The target is an antibiotic biosynthesis monooxygenase from Gammaproteobacteria.

Target sequence: MSAPDTPLVFYVKLQVKPERVQDWLDALHTLVDRMADEPAFVSCDLHRDAQDPTLFTLYERWNEASVEDFLAHQSTDYRAAYDALLPELLQRPREPQVLELLQSWR

Starting nanobody, numbered sequentially along the chain: QVQLAESGGGLVQPGGSLRLSCSASGGDISYYVMGWYRQAPGKQRELVASIGSSRIDYTNYADSVKGRFTISRDNVEKRVYLEMNNLKPEDTAVYYCNAFLYPLDYWGQGTQVTVSS

A model of the two together, with the target as the first chain:
């Protein structure tokens, strides 16, 4: 059965402690490099806010039918390591959103 | 989807102790990083303690609570605990249980802890 035509989309906002930005970038690189090898991975865009050098966003697309299906595949050591470290790197809890694609322009 | 409920808050005198409990339902929490956060009036929600999933032995504490608070988890009973000793007025806040598994967070409704004579 082929995957749905539209990806599962996450938008995650992260306010990182100023002195820990490089630590977070390193941990994120380690994580995403491993996630990029997964069959369901489509893309991950990392942006830094143009005004606040400690504010970052991740825009992720995954070839999964639902959040439930996605979470069923999240038992990996590299996610566990990232998730355990992340709370100490942030100024406040991350802000995830699950998005629904309505329209694309090319 | 995990659902969380906190209990064990209340009024306690300075120097006293409380044990917070968080019950999880709707999923297996063994893969989640579990945590306790708190929010005092007019302040942002802040990390108190976090504990790694079954795959990683890791705990983290805010500097302000080190040596006084202990986080633990029971994956069989789907519970997370926060043992709070030597409580101080500045520990007064609503305490929230958190579960996260990349990239999502789940939160409880909170339980009030008040440290006052």
């Amino acid at each position: 059965m082929s995957a749905p035509d539209t990806p599962l989309v996450f938008y995650v906002k992260l306010q990182v402690k100023p002195e820990r930005v490089q630590d977070w970038l390193d941990a994120l690189h380690t994580l995403v490099d491993r996630m990029a090898d997964e069959p369901a991975f489509v893309s991950c865009d990392l942006h830094r806010d143009a005004q606040d050098p400690t504010l970052f966003t991740l825009y992720e697309r995954w070839n999964e039918a639902s959040v439930e299906d996605f979470l069923a595949h999240q038992s990996t050591d590299y996610r566990a390591a990232y998730d355990a470290l992340l709370p100490e790197l942030l100024q406040r809890p991350r802000e995830p959103q699950v998005l629904e694609l309505l329209q694309s322009w090319r | 989807q995990v659902q969380l409920a906190e209990s064990g808050g209340g009024l306690v005198q300075p120097g006293g102790s409380l044990r917070l409990s968080c019950s999880a339902s709707g999923g297996d929490i063994s893969y989640y990083v579990m945590g306790w956060y708190r929010q005092a009036p007019g302040k942002q929600r802040e990390l108190v303690a976090s504990i790694g999933s079954s795959r990683i032995d890791y705990t983290n504490y805010a500097d302000s609570v080190k040596g006084r608070f202990t986080i633990s988890r029971d994956n069989v009973e789907k519970r997370v605990y926060l043992e709070m000793n030597n409580l101080k007025p500045e520990d007064t806040a609503v305490y929230y249980c958190n579960a996260f598994l990349y990239p999502l967070d789940y939160w409880g409704q909170g339980t009030q802890v008040t440290v006052s004579s």

All structures and outcomes here are computed rather than measured, with effects on binding inferred from how well each predicted interface rates.

Round 1 makes two substitutions in the nanobody's CDR3 loop, F100E and L104V, and the variant ranks far worse than the start. F100 originally rests against the target's D83 and R94, while glutamate keeps only R94, through a salt bridge. L104 lies on the target's hydrophobic F10, P96 and V98, but the shorter valine meets L71 instead. The whole pose shifts, and the new charge pair probably cannot repay the lost packing.

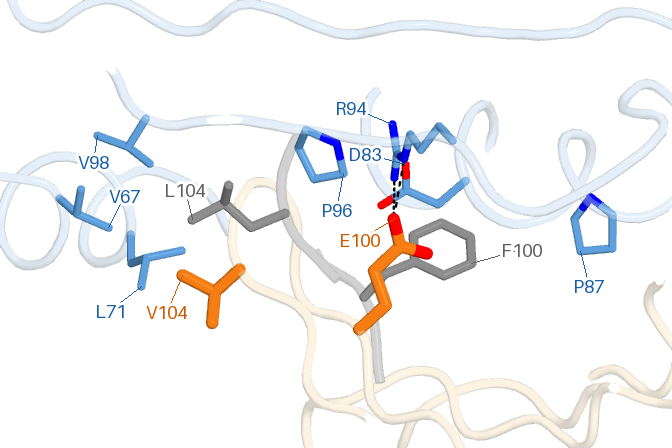
F100E and L104V near the target's L71, D83, R94 and V98, with old side chains in gray, new ones in orange and target residues in blue. Here and below, any dashes link polar atoms that lie close in one sampled model; the text follows the consensus of the predictions, so the two can differ.

Round 2 tries F100V with P103G, which also ranks far worse. No reliable binding pose emerges, so there are no new contacts to read. The substitutions remove both the aromatic ring beside the target's D83 and R94 and the proline against its F10 and F70. Trading rigid proline for glycine may also loosen the loop, though either change could be responsible.

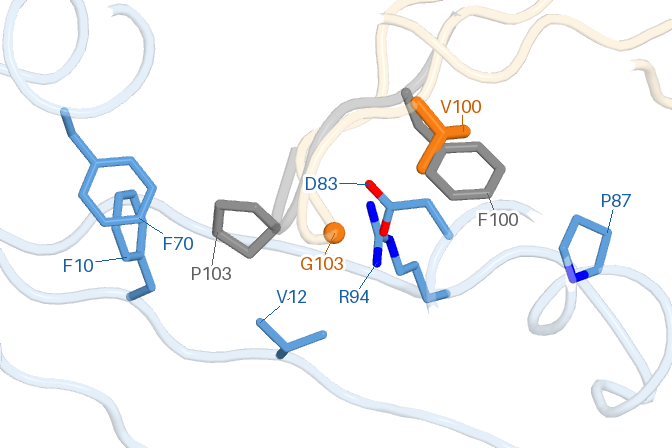
F100V and P103G, laid onto the earlier design's pose, near the target's F10, F70, D83 and R94.

In round 3, Y31K in CDR1 leaves the ranking about the same. Tyrosine leans on the target's S75, which lysine only grazes, so that contact seems to count for little. The starting sequence remains the working design.

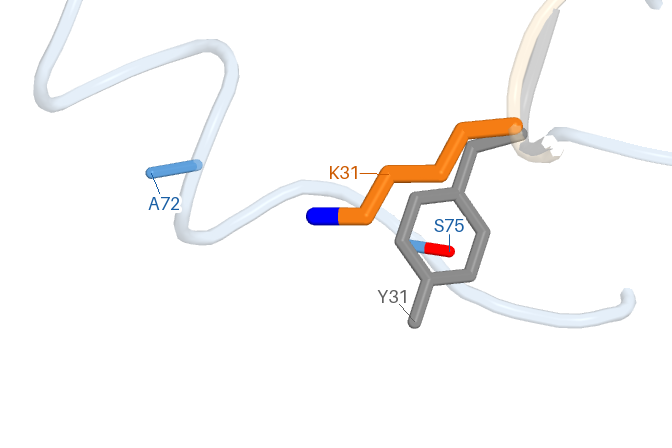
Y31K beside the target's A72 and S75.

Round 4 pairs Y58R in CDR2 with L101I in CDR3, and is predicted to strengthen binding. Arginine preserves the tyrosine's packing on the target's A84 and L85, and turns a hydrogen bond with E88 into a salt bridge. Its long stem and positive tip suit a nonpolar patch bordered by an acid. The nanobody's N60 also gains a hydrogen bond to the backbone of target A84. Isoleucine, meanwhile, only brushes the target's L71 and Q74, where leucine sat snugly. The salt bridge is a plausible source of the gain, but the two changes are not tested separately. Both enter the working design.

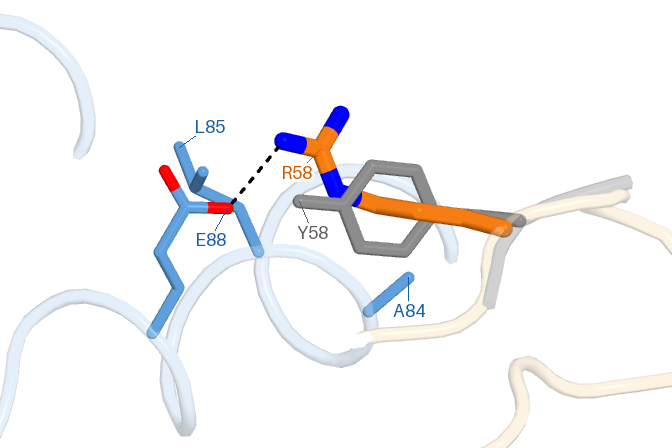
Y58R with the target's A84, L85 and E88.

Round 5 changes only Y102G in CDR3, and the result ranks better. This is surprising, since tyrosine reaches the target's L31, M35, E60, R79 and Y82 and hydrogen bonds to E60. Glycine gives all that up, but keeps a backbone hydrogen bond to target D83 and adds one to R94. Its neighbours adjust too: F100 gains contact with the target's L86, and I101 settles onto L71 and S75. Glycine's flexibility may let the loop sit more comfortably. The working design takes G102.

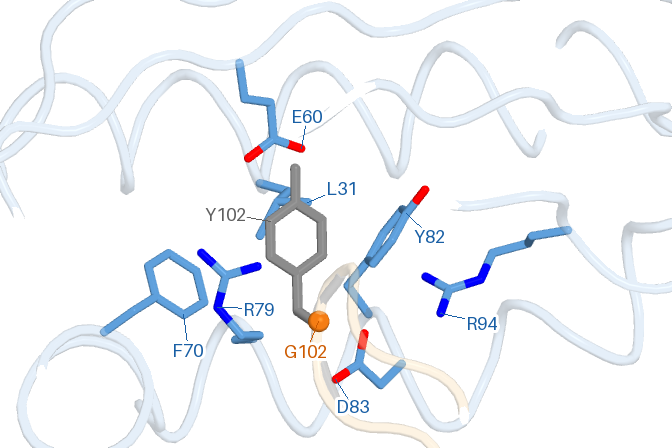
Y102G among the target's L31, E60, R79, Y82, D83 and R94.

Round 6 combines R58L with G102Y, and predicted binding weakens. Leucine holds on to the target's A84 but loses L85 and the salt bridge to E88. Tyrosine recovers its old contacts, while the backbone bond to target R94 disappears and I101 leaves S75. This agrees with the two previous rounds, though the cost cannot be divided between the substitutions.

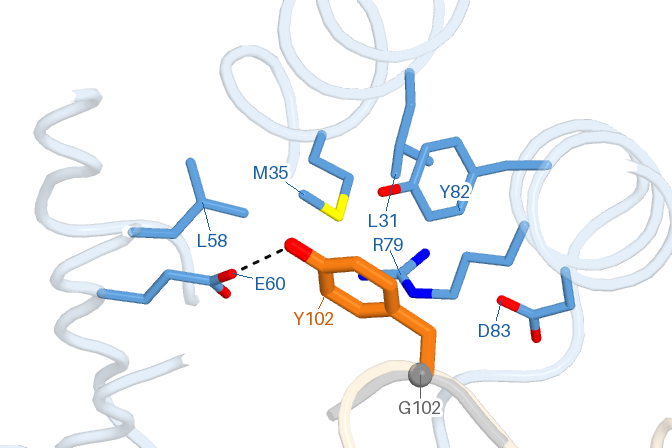
G102Y with the target's L31, M35, E60, R79, Y82 and D83.

R55L, in CDR2, is the substitution for round 7, and it makes no real difference to the ranking. The arginine began with a salt bridge to the target's D77, but by now scarcely reaches it. Leucine picks up contact with target A80 instead, apparently an even trade, and the working design keeps R55.

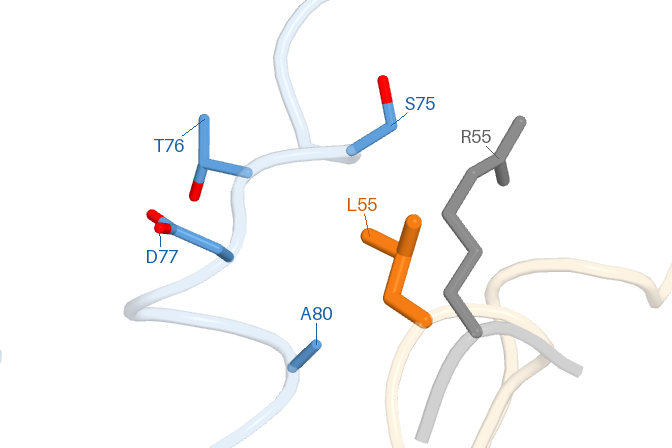
R55L near the target's S75, T76, D77 and A80.

Round 8 introduces S50P in CDR2 and D105Y in CDR3, a pair that ranks worse. Before the change, S50 sits against the target's P87, and D105 touches P96 and forms a salt bridge with R94. Afterwards the nanobody docks differently, with proline by the target's E68 and tyrosine on L71, T76 and R79. Losing the charge pair or constraining the backbone with proline could each have unsettled the earlier pose.

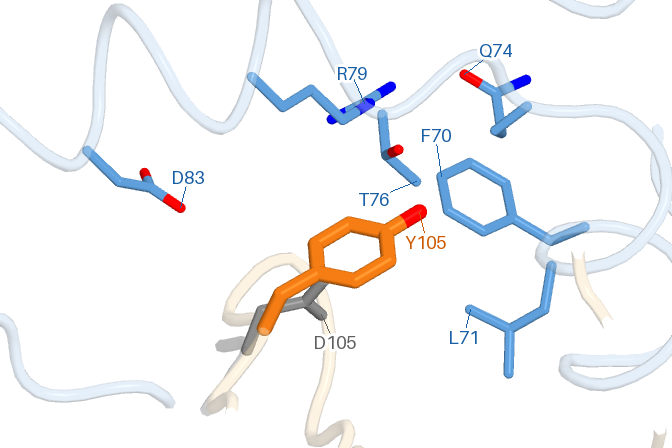
D105Y, with the old binder laid onto the new pose, near the target's L71, T76 and R79.

Round 9 brings back Y31K alongside L104I, and the design ranks better. Neither residue at position 31 makes a lasting contact with the target. L104 has by this point moved onto the target's V67 and L71, and isoleucine keeps both while also reaching F10. Its branched shape may fit this hydrophobic patch more closely. Since Y31K alone was neutral earlier, L104I is the likelier contributor, and both are carried forward.

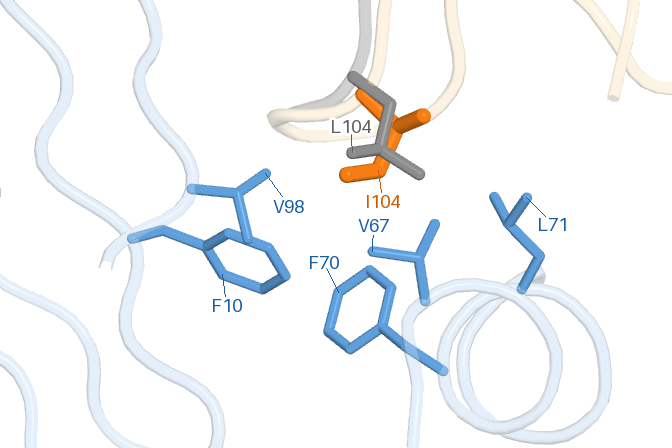
L104I among the target's F10, V67, F70, L71 and V98.

In round 10, P103D with I104L is predicted to weaken binding. Proline fits against the target's aromatic F10 and F70, whereas aspartate loses F70 and brings a negative charge close to the target's E60. Leucine touches the same three residues as isoleucine, so repulsion and poorer packing at position 103 are the more evident explanation, although the reversal at 104 may contribute.

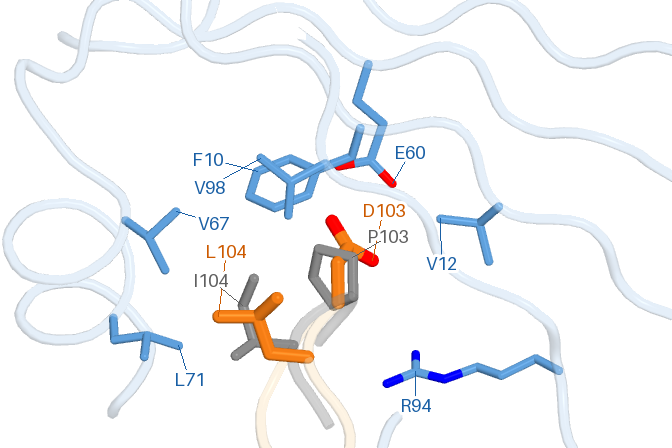
P103D and I104L near the target's F10, E60, V67 and L71.

Round 11 tests V33L in CDR1 together with G102I, and it ranks far worse. On the target, leucine extends valine's contact with D83 to A84 and P87, while isoleucine lodges against R79, Y82 and D83. However, position 102 loses its backbone bond to target R94, and the nanobody's S50 and F100 both come away from P87. The added bulk seems to displace useful contacts.

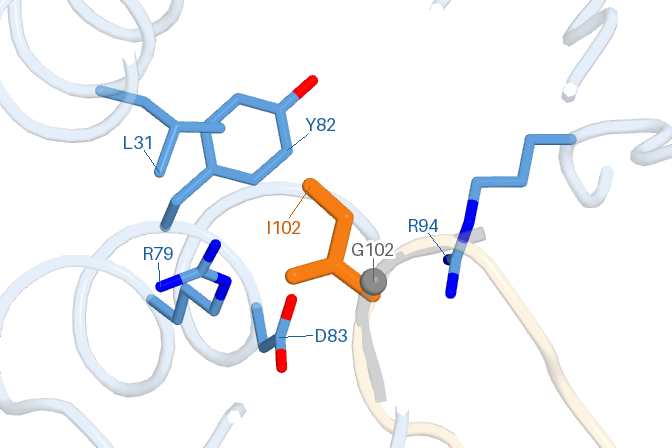
G102I with the target's R79, Y82, D83 and R94.

With Y106L at the end of CDR3, round 12 ranks worse. Tyrosine only skims the target's L71, and leucine has no consistent partner, so direct contacts do not explain the drop. The effect may be indirect, as the nanobody's I56, N60 and F100 lose their packing on the target's A84, E88 and R94, respectively.

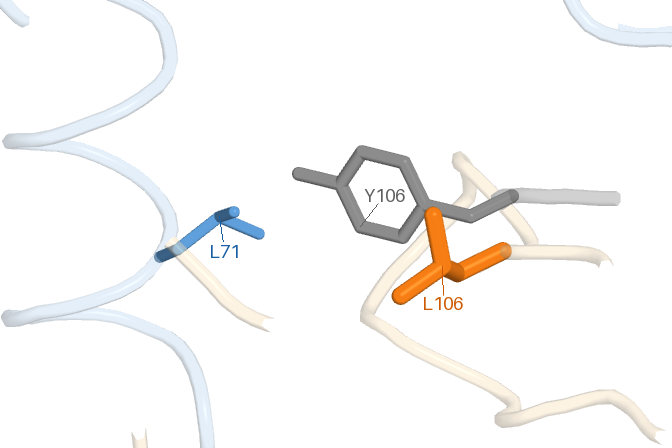
Y106L beside the target's L71.

Round 13 makes F100S and G102W, and the prediction is for weaker binding. Phenylalanine spans the target's D83, P87 and R94, but serine hardly reaches even R94. Tryptophan spreads over the target's F10, V12, F70, R79, R94 and P96, yet neither of glycine's backbone hydrogen bonds survives. The broad new surface does not appear to cover the combined losses.

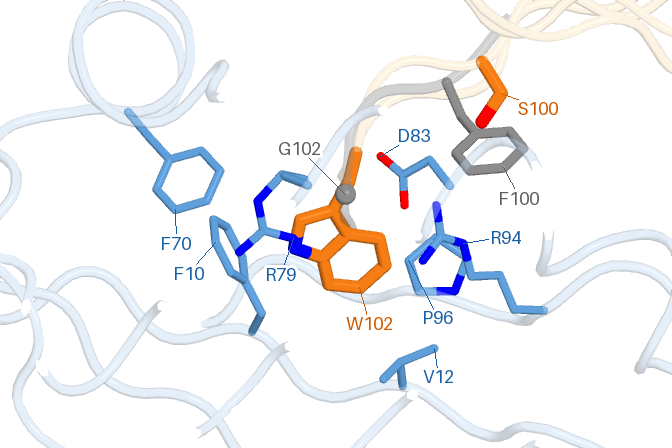
F100S and G102W near the target's F10, V12, F70, D83 and R94.

Round 14 adds a single methyl group with G102A, and the variant ranks far worse. Alanine touches the target's Y82 and makes backbone hydrogen bonds to R79 and D83, but the bond to R94 is gone and I101 again leaves target S75. So large a penalty for so small a group suggests that the loop needs a backbone shape, or a closeness of approach, that glycine best allows.

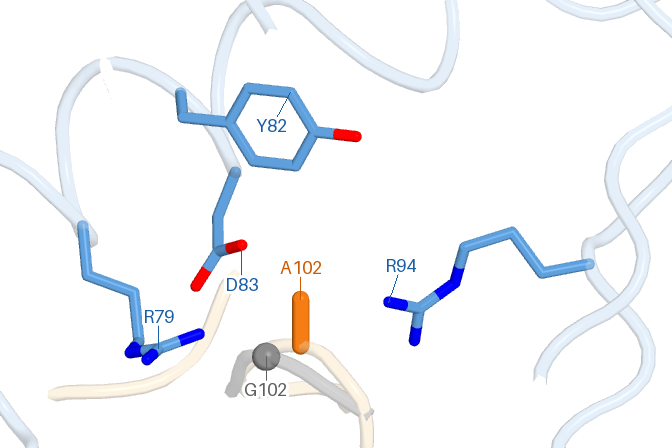
G102A with the target's R79, Y82, D83 and R94.

G102L follows in round 15 and likewise ranks far worse. Leucine reaches the target's F10 at the expense of both backbone hydrogen bonds, and the nanobody's R45, F100 and I101 lose the target's P93, P87 and S75, respectively. Every side chain tried at 102, small or large, lacks glycine's backbone bond to R94, which points to loop geometry more than size.

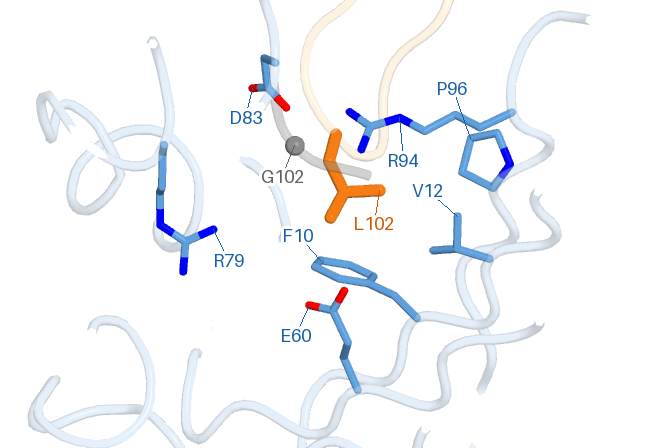
G102L near the target's F10, V12, D83 and R94.

Round 16 joins V33I to F100G and ranks worse. Isoleucine adds the target's A84 and P87 to valine's contact with D83, but glycine abandons the ring's packing on D83 and P87 and only grazes R94. The nanobody's I104 gains a backbone bond to target R94 while slipping off L71. Every variant without F100 has ranked worse, which suggests the ring matters, although each also carried a second substitution.

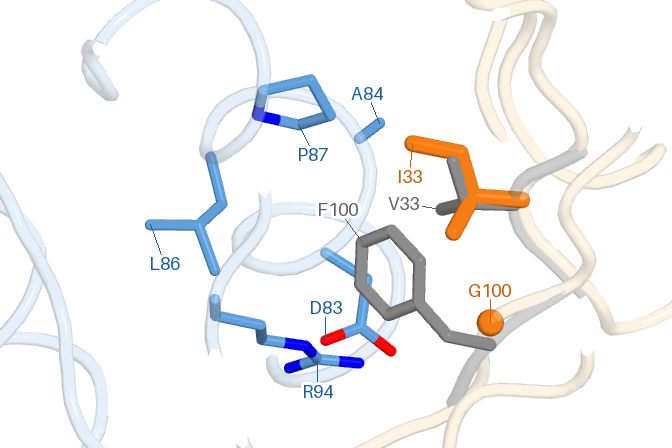
V33I and F100G near the target's D83, A84, P87 and R94.

The best design overall is the one from round 9, carrying Y31K, Y58R, L101I, Y102G and L104I. It ranks far better than the start, and its interface is predicted with confidence.

Final sequence: QVQLAESGGGLVQPGGSLRLSCSASGGDISKYVMGWYRQAPGKQRELVASIGSSRIDRTNYADSVKGRFTISRDNVEKRVYLEMNNLKPEDTAVYYCNAFIGPIDYWGQGTQVTVSS

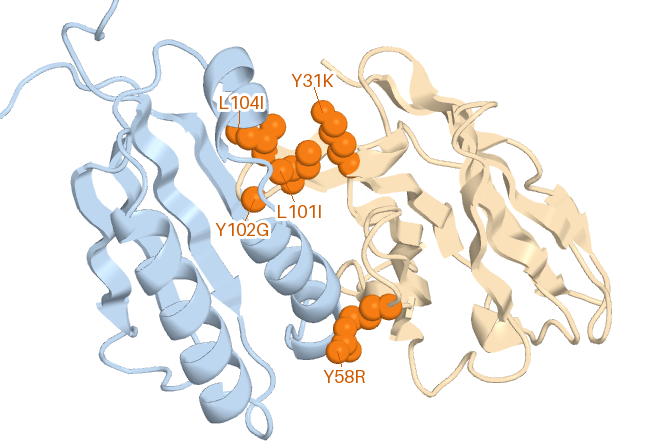
The final complex, with the target in pale blue, the nanobody in pale orange and the side chains that differ from the start as orange spheres.

For this target, the predictions favor a CDR3 that pairs close backbone contact with well-fitted hydrophobic side chains. The clearest preference is glycine at 102, whose backbone bonds to the target's D83 and R94. Around it, the preferred design has aromatic F100 across the target's D83, P87 and R94, and branched I101 on L71 and S75. Rigid, nonpolar P103 meets the target's F10 and F70, and I104 covers F10, V67 and L71.

A second patch lies along the target helix from A80 to E88. There, nonpolar I56 covers the target's alanines, and position 58 appears to suit a long, positive side chain that crosses A84 and L85 to reach E88. The nanobody's framework completes the interface, with N60 bonding to the target's A84 backbone, L47 on P87, and Y37, R45 and W107 around P93. Nanobody positions 31 and 55 tolerate the changes tried.

The predictions argue against the side chains tried at 102 and against trading Y106 for leucine. Less certainly, because these changes came in pairs, they also discourage removing the ring at 100, placing an acid at 103 near the target's E60, enlarging V33, and combining proline at 50 with tyrosine at 105. Extra contacts alone are a poor guide here, since some of the most extensive come in designs where the backbone bond to the target's R94 is lost.